# A nanobody against a Tll0287-like domain from Bacteroidota

The nanobody covers a helical face of this Tll0287-like domain-containing protein, along with a neighbouring loop and part of a strand. The surface mixes hydrophobic side chains with an aspartate, lysines and glutamines. All structures and effects described here are predictions from a structural model, plausible but not verified by experiment.

Target sequence: MKTPFYFIALISLVLFSSCKNETKETISASEKAAEIEEASSKIEPSYAQIGLDMAFSTKAQLGKNLMGTMKKKGTKEALKFCNVRAIPLTDSMATVHRARIKRVSDKTRNPNNKANETELKNIEAFKNALANGEQITPILETKNDSIFFYYPIVTNGMCLKCHGNKDSIDKDVLASLNTLYPTDTALDYSENQVRGIWSIQFKAK

Starting nanobody: DVQLQESGGGLVQAGGSLRLSCAASGSISDFFSMGWWRQAPGKEREFVARIYGGILTFLADSVKGRFTISIDSAENTLALQMNRLKPEDTAVYYCFAMDFDEYWGQGTQVTVSS

Numbering is sequential along each chain and follows no antibody scheme. Every substitution is in the binder, and each variant is compared with the template, the best design so far.

At the start, the binder's Phe32 in CDR1 rests on the target helix. CDR2 supplies Arg50, Tyr52, Ile55, Leu56 and Phe58, spanning the helix and loop, while Met98, Phe100 and Asp101 in CDR3 meet the helix farther along.

## Arginine 50 to aspartate, aspartate 99 to glycine, phenylalanine 100 to leucine, aspartate 101 to glycine

If these substitutions are introduced, the predicted verdict for binding is severe impairment. The model finds no reliable placement for the binder. Salt bridges from Arg50 to target Asp53 and from Asp101 to target Lys64 are no longer possible, and the new Asp50 would face a like charge. Those are plausible causes, though no substitution is isolated. The template stays.

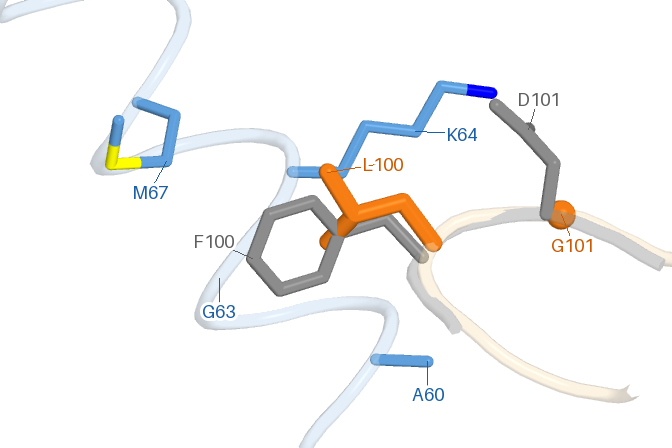
Phenylalanine 100 to leucine and aspartate 101 to glycine, overlaid on the earlier pose near target Ala60, Lys64 and Met67, with old side chains gray, new ones orange and target residues blue. Dashes in these pictures mark polar contacts in a single prediction; only those that persist from model to model count as bonds in the text.

## Arginine 50 to lysine, isoleucine 55 to valine, phenylalanine 58 to proline, phenylalanine 100 to leucine

The expected consequence is greatly weakened binding. Lysine keeps the charge that pairs with target Asp53 but has less reach, while proline removes the ring lying against target Ala48, Gln49 and Leu52 and constrains the backbone. No dependable pose emerges to separate the four effects, and the variant is dropped.

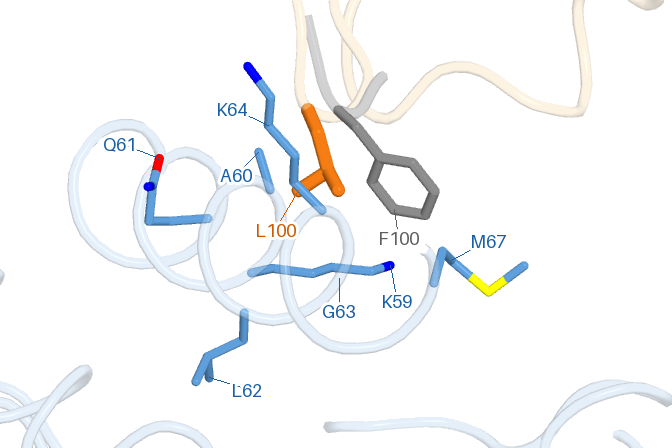
Phenylalanine 100 to leucine, overlaid on the earlier pose beside target Ala60, Gln61, Lys64 and Met67.

## Phenylalanine 32 to glycine, arginine 50 to phenylalanine

With this pair, the binder's modelled hold loosens sharply. Glycine has no side chain to cover target Phe56, Lys59 and Ala60, and phenylalanine cannot form a salt bridge with target Asp53. Either loss could explain why the binder has no settled position. Neither substitution is kept.

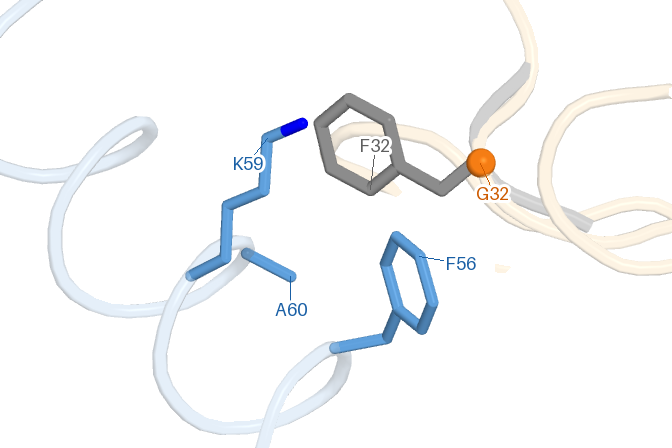
Phenylalanine 32 to glycine, overlaid on the earlier pose by target Phe56, Lys59 and Ala60.

## Phenylalanine 32 to lysine

The predicted binding outlook for this substitution is strongly negative. The complex becomes uncertain, probably because a flexible, charged chain replaces a ring against target Phe56 and brings positive charge near target Lys59. Phe32 stays in the template.

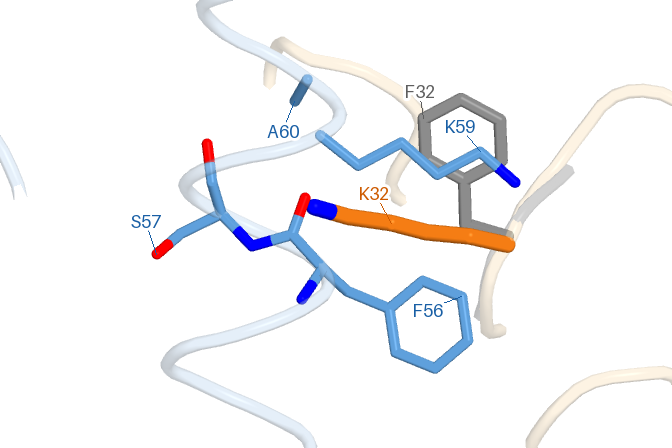
Phenylalanine 32 to lysine, overlaid on the earlier pose near target Phe56, Ser57, Lys59 and Ala60.

## Leucine 56 to tyrosine

As far as predicted binding goes, this substitution is detrimental. The binder's Leu56 nestles among target Leu52, Thr137, Pro138 and Tyr151, where helix, loop and strand meet. A longer, rigid side chain may fit that junction poorly, although the variant's pose is too uncertain to show how. Leucine is retained.

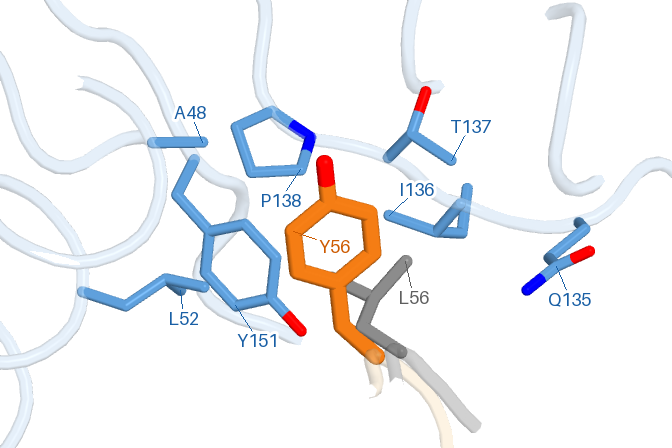
Leucine 56 to tyrosine, with target Leu52, Thr137, Pro138 and Tyr151.

## Phenylalanine 58 to asparagine

If asparagine is introduced here, the computed verdict is a large impairment. The binder's Phe58 covers target Ala48, Gln49 and Leu52, and a small polar amide presumably cannot replace that broad nonpolar contact. The model cannot dock the variant with confidence, so the template stands.

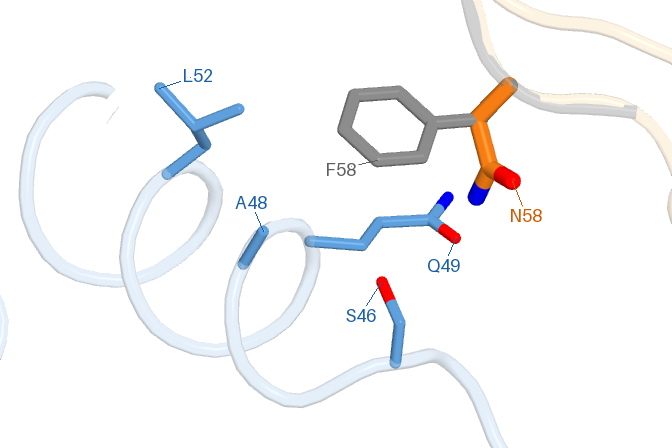
Phenylalanine 58 to asparagine, overlaid on the earlier pose beside target Ala48, Gln49 and Leu52.

## Phenylalanine 32 to tyrosine, tyrosine 52 to phenylalanine

The predicted consequence of this exchange is strengthened binding. The hydrogen bond to target Asp53 passes from binder position 52 to Tyr32, whose ring now lies along target Asp53, Phe56 and Ser57 instead of reaching Lys59 and Ala60. The binder's Phe52 keeps the aromatic contact with target Gln49, Leu52 and Phe56 and also touches Asp53.

The pose shifts, costing the contacts of Ile55 with target Gln135, Leu56 with target Thr137, and Met98 with target Phe56. The relocated hydroxyl may outweigh these losses, but this variant cannot divide the credit. Both substitutions enter the template.

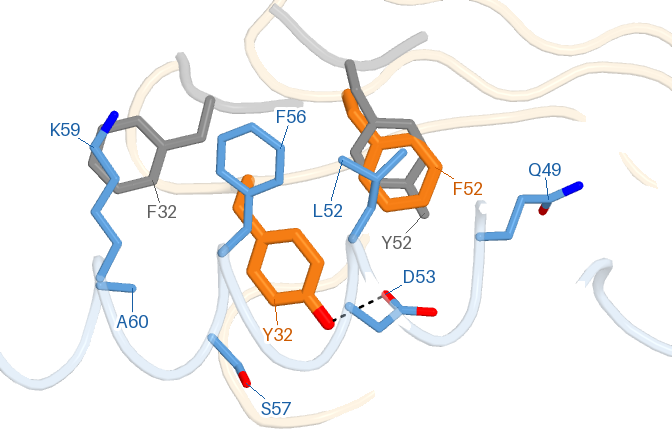
Tyrosine 52 to phenylalanine and phenylalanine 32 to tyrosine, with target Gln49, Leu52, Asp53, Phe56 and Ser57.

## Tyrosine 32 to phenylalanine, phenylalanine 52 to tyrosine, leucine 56 to glutamate, phenylalanine 58 to asparagine

With these substitutions, the predicted hold loosens greatly. Two undo the hydroxyl exchange, glutamate puts a charge by target Leu52, Pro138 and Tyr151, and asparagine repeats a substitution already unfavorable alone. No trustworthy pose remains from which to apportion the loss, and none is carried forward.

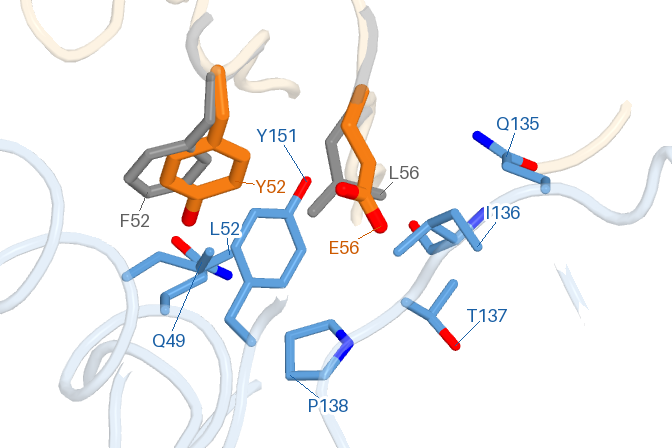
Leucine 56 to glutamate and phenylalanine 52 to tyrosine, overlaid on the earlier pose near target Gln49, Leu52, Pro138 and Tyr151.

## Phenylalanine 100 to leucine

The modelled binding outlook for this substitution is positive. In the current template, Phe100 touches target Met93, away from its starting place on the helix. With leucine the pose shifts and the side chain settles against target Ala60 and Gln61, suggesting that a smaller hydrophobe suits this shallow surface. Its presence in two earlier, much poorer variants was therefore no guide to its effect here. Leu100 joins the template.

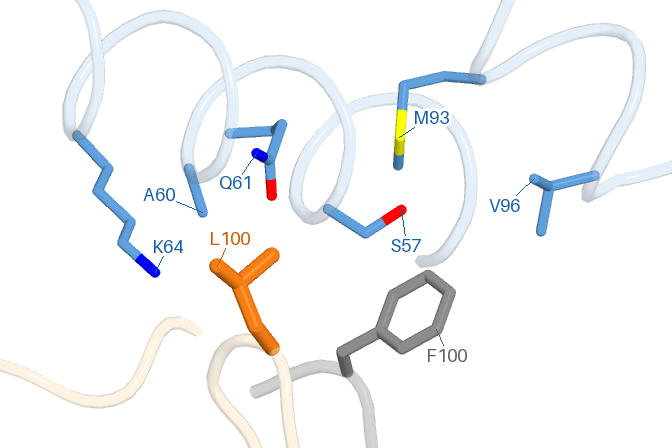
Phenylalanine 100 to leucine, with target Ala60, Gln61, Lys64 and Met93.

## Glycine 53 to glutamate, isoleucine 55 to asparagine, phenylalanine 96 to methionine, aspartate 99 to glycine

As far as predicted binding goes, this set is beneficial. Where glycine made no lasting contact, the binder's Glu53 leans on target Phe56 and forms a salt bridge with target Lys59. Asn55 only grazes target Gln135, as isoleucine did, Gly99 brushes target Ala60, and position 96 remains without a stable contact. The binder's Leu56 also picks up target Tyr151. The new charge pair is the likeliest explanation, but it is not tested alone. All four are carried forward.

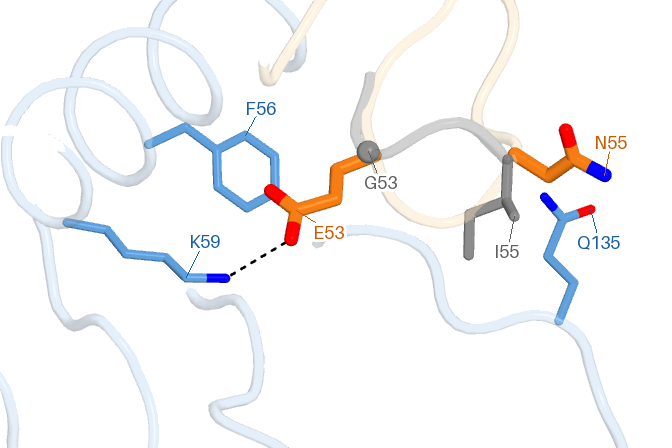
Glycine 53 to glutamate and isoleucine 55 to asparagine, with target Phe56, Lys59 and Gln135.

## Glycine 54 to methionine, leucine 56 to phenylalanine

If this pair is introduced, the expected verdict is impairment. Met54 makes no consistent contact where glycine skimmed target Gln135. In a shifted pose, the new ring at 56 keeps target Thr137, Pro138 and Tyr151 and gains Ile136, but loses Leu52. Giving up the helix for more of the loop may be a poor trade, though methionine could also contribute. The template is unchanged.

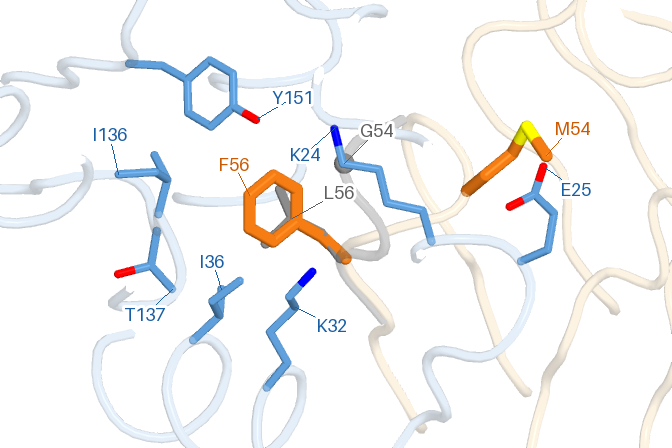
Leucine 56 to phenylalanine and glycine 54 to methionine, with the old binder overlaid on the new pose and target residues including Ile136, Thr137 and Tyr151.

## Glutamate 53 to lysine, glycine 54 to tyrosine, leucine 56 to valine, phenylalanine 58 to valine

The computed consequence is much weaker binding. The binder's Lys53 still touches target Phe56 but loses the salt bridge to Lys59. Of their predecessors' partners, Val56 keeps only target Tyr151 and Val58 only target Gln49, so both leave target Leu52.

As the pose moves, Tyr54 meets target Phe56 and hydrogen bonds to Lys59, and Arg50 gains a hydrogen bond to target Gln49. These additions apparently cannot repay the lost packing and charge pair. The variant is set aside.

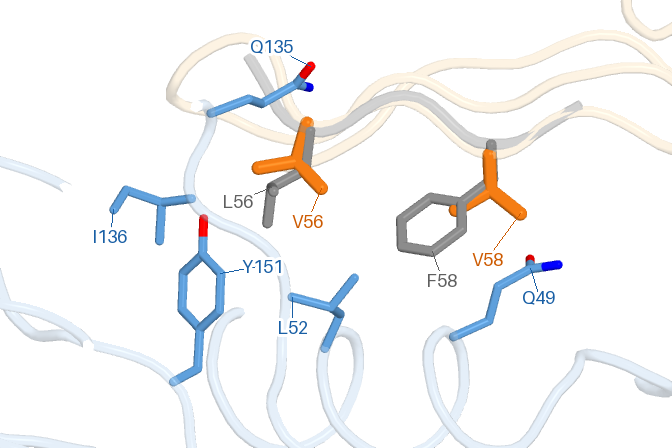
Leucine 56 to valine and phenylalanine 58 to valine, with the old binder overlaid on the new pose near target Gln49, Leu52 and Tyr151.

## Arginine 50 to histidine, phenylalanine 58 to tryptophan

With these two, the modelled hold loosens drastically. Histidine is shorter and mostly uncharged, a poor partner for target Asp53, while tryptophan may crowd target Ala48, Gln49 and Leu52. Without a credible pose these remain conjectures, and neither substitution is adopted.

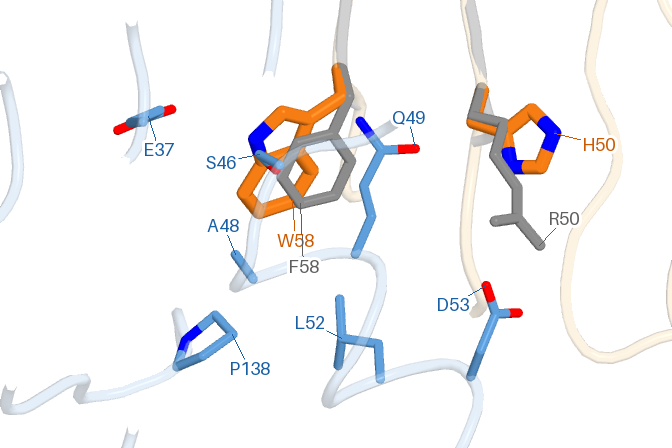
Phenylalanine 58 to tryptophan and arginine 50 to histidine, overlaid on the earlier pose near target Ala48, Gln49, Leu52 and Asp53.

## Tyrosine 32 to phenylalanine, leucine 56 to phenylalanine

The predicted binding outlook for this pair is strongly negative. Phe32 loses the hydrogen bond to target Asp53 and returns to target Phe56, Lys59 and Ala60. The ring at binder position 56 keeps all of leucine's partners and adds target Ile136, so lost contact there is not the explanation.

In the shifted pose, Met98 regains target Phe56, Asp101 pairs with target Lys64, and Leu100 trades target Gln61 for Gly63. These gains apparently matter less than the missing hydrogen bond or a strained fit at 56. The template stays.

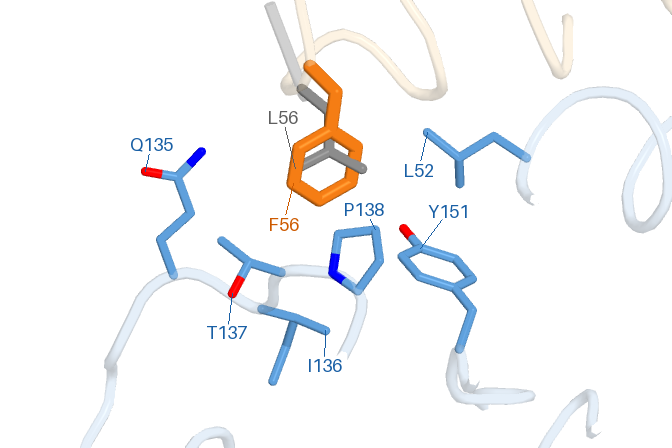
Leucine 56 to phenylalanine, with target Leu52, Ile136, Thr137, Pro138 and Tyr151.

## Tyrosine 32 to glutamate

As far as expected binding goes, this substitution is highly detrimental. The pose shifts, and Glu32 touches target Phe56 and forms a salt bridge with Lys59, but abandons Asp53 and Ser57. A charge pair seems a poor replacement for the ring and its hydrogen bond. Tyr32 is retained.

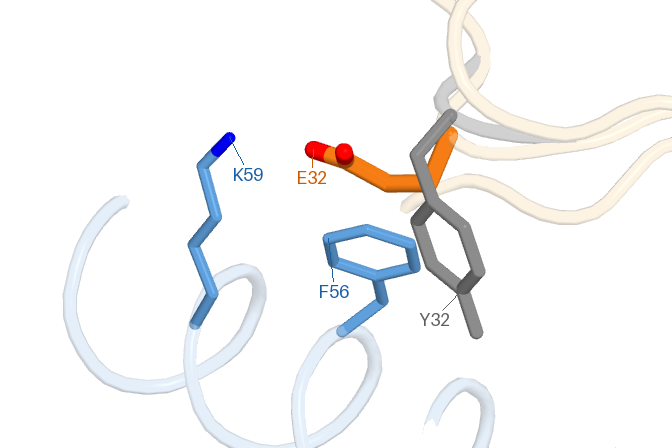
Tyrosine 32 to glutamate, with the old binder overlaid on the new pose beside target Phe56 and Lys59.

## Phenylalanine 52 to lysine

If lysine is introduced here, the predicted verdict is severe impairment. The binder's Phe52 sits centrally against target Gln49, Leu52, Asp53 and Phe56. Lysine might pair with the aspartate, yet no reliable pose results, suggesting that covering the hydrophobic neighbours matters more. Phenylalanine stays.

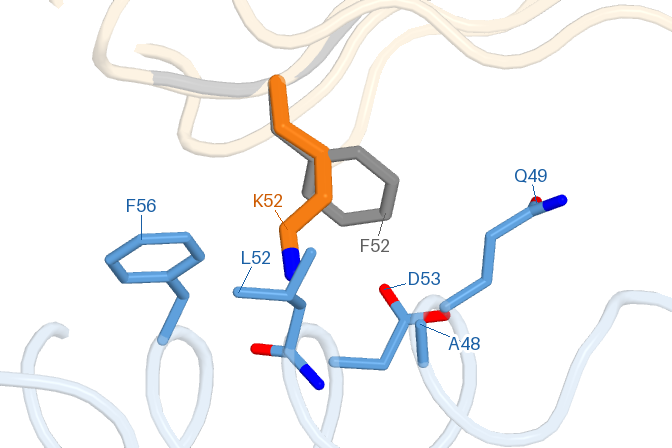
Phenylalanine 52 to lysine, overlaid on the earlier pose near target Gln49, Leu52, Asp53 and Phe56.

## Arginine 50 to histidine

The modelled consequence of this substitution alone is greatly weakened binding. The salt bridge to target Asp53 disappears and histidine finds no lasting partner. The pose shifts, and the binder's Tyr32 and Phe52 stop packing against that aspartate too. Arginine thus appears to position its neighbours as well as supply charge, and it is kept.

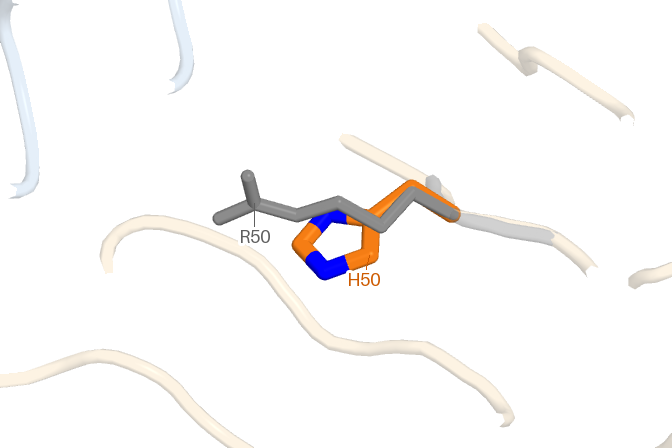
Arginine 50 to histidine, with the old binder overlaid on the new pose and no target residue near enough to draw.

## Tyrosine 32 to phenylalanine

With the hydroxyl removed, the predicted hold loosens. The hydrogen bond to target Asp53 goes, and the ring slides back to target Phe56, Lys59 and Ala60. The binder's Glu53 exchanges its salt bridge with target Lys59 for packing and a hydrogen bond with target Tyr151. Phe52 leaves target Asp53 and Leu100 leaves target Gln61, while Met98 gains target Phe56.

This isolates the hydroxyl, which appears to set the pose of all three loops. The loss is smaller than when leucine 56 also becomes phenylalanine, suggesting that the second ring has a cost of its own. Tyr32 stays.

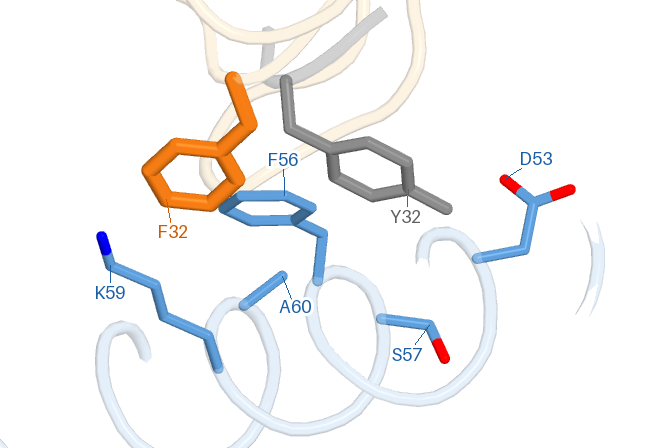
Tyrosine 32 to phenylalanine, with target Asp53, Phe56, Ser57, Lys59 and Ala60.

## The resulting design

The best design carries Tyr32, Phe52, Glu53, Asn55, Met96, Gly99 and Leu100 in place of the starting residues. It is predicted to bind far better than the starting nanobody, and its interface is modelled with confidence.

Final sequence: DVQLQESGGGLVQAGGSLRLSCAASGSISDFYSMGWWRQAPGKEREFVARIFEGNLTFLADSVKGRFTISIDSAENTLALQMNRLKPEDTAVYYCMAMGLDEYWGQGTQVTVSS

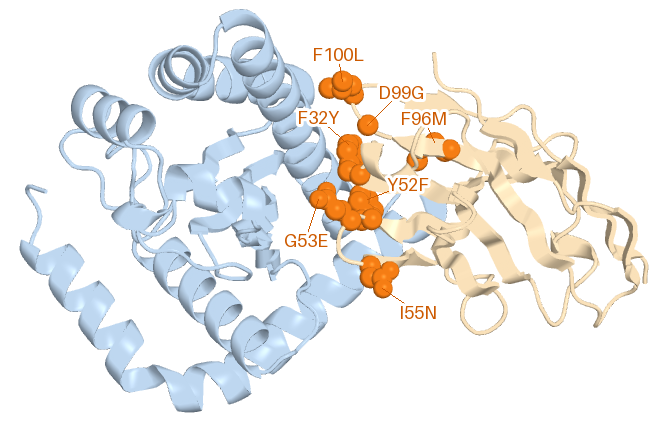
The whole final complex, with the target pale blue, the binder pale orange and side chains that differ from the start as orange spheres.

## What the target wants from a binder

The predictions favor a binder centred on target Asp53, with a salt bridge from Arg50 and a hydrogen bond from Tyr32. Around that pair, they favor phenylalanines at binder positions 52 and 58 to cover the helix from target Ala48 to Phe56, and leucine at 56 to bridge target Leu52 with Thr137, Pro138 and Tyr151. Leucine at 100 suits target Ala60, Gln61 and Lys64. Glutamate at 53 complements target Lys59, although its support, like that for Asn55, Met96 and Gly99, comes only from combined substitutions.

The predictions argue against replacing Arg50, putting a charge at 32 or lysine at 52, shrinking the ring at 58, or enlarging Leu56 to an aromatic. New contacts elsewhere do not make up for disturbing this core in any variant tried.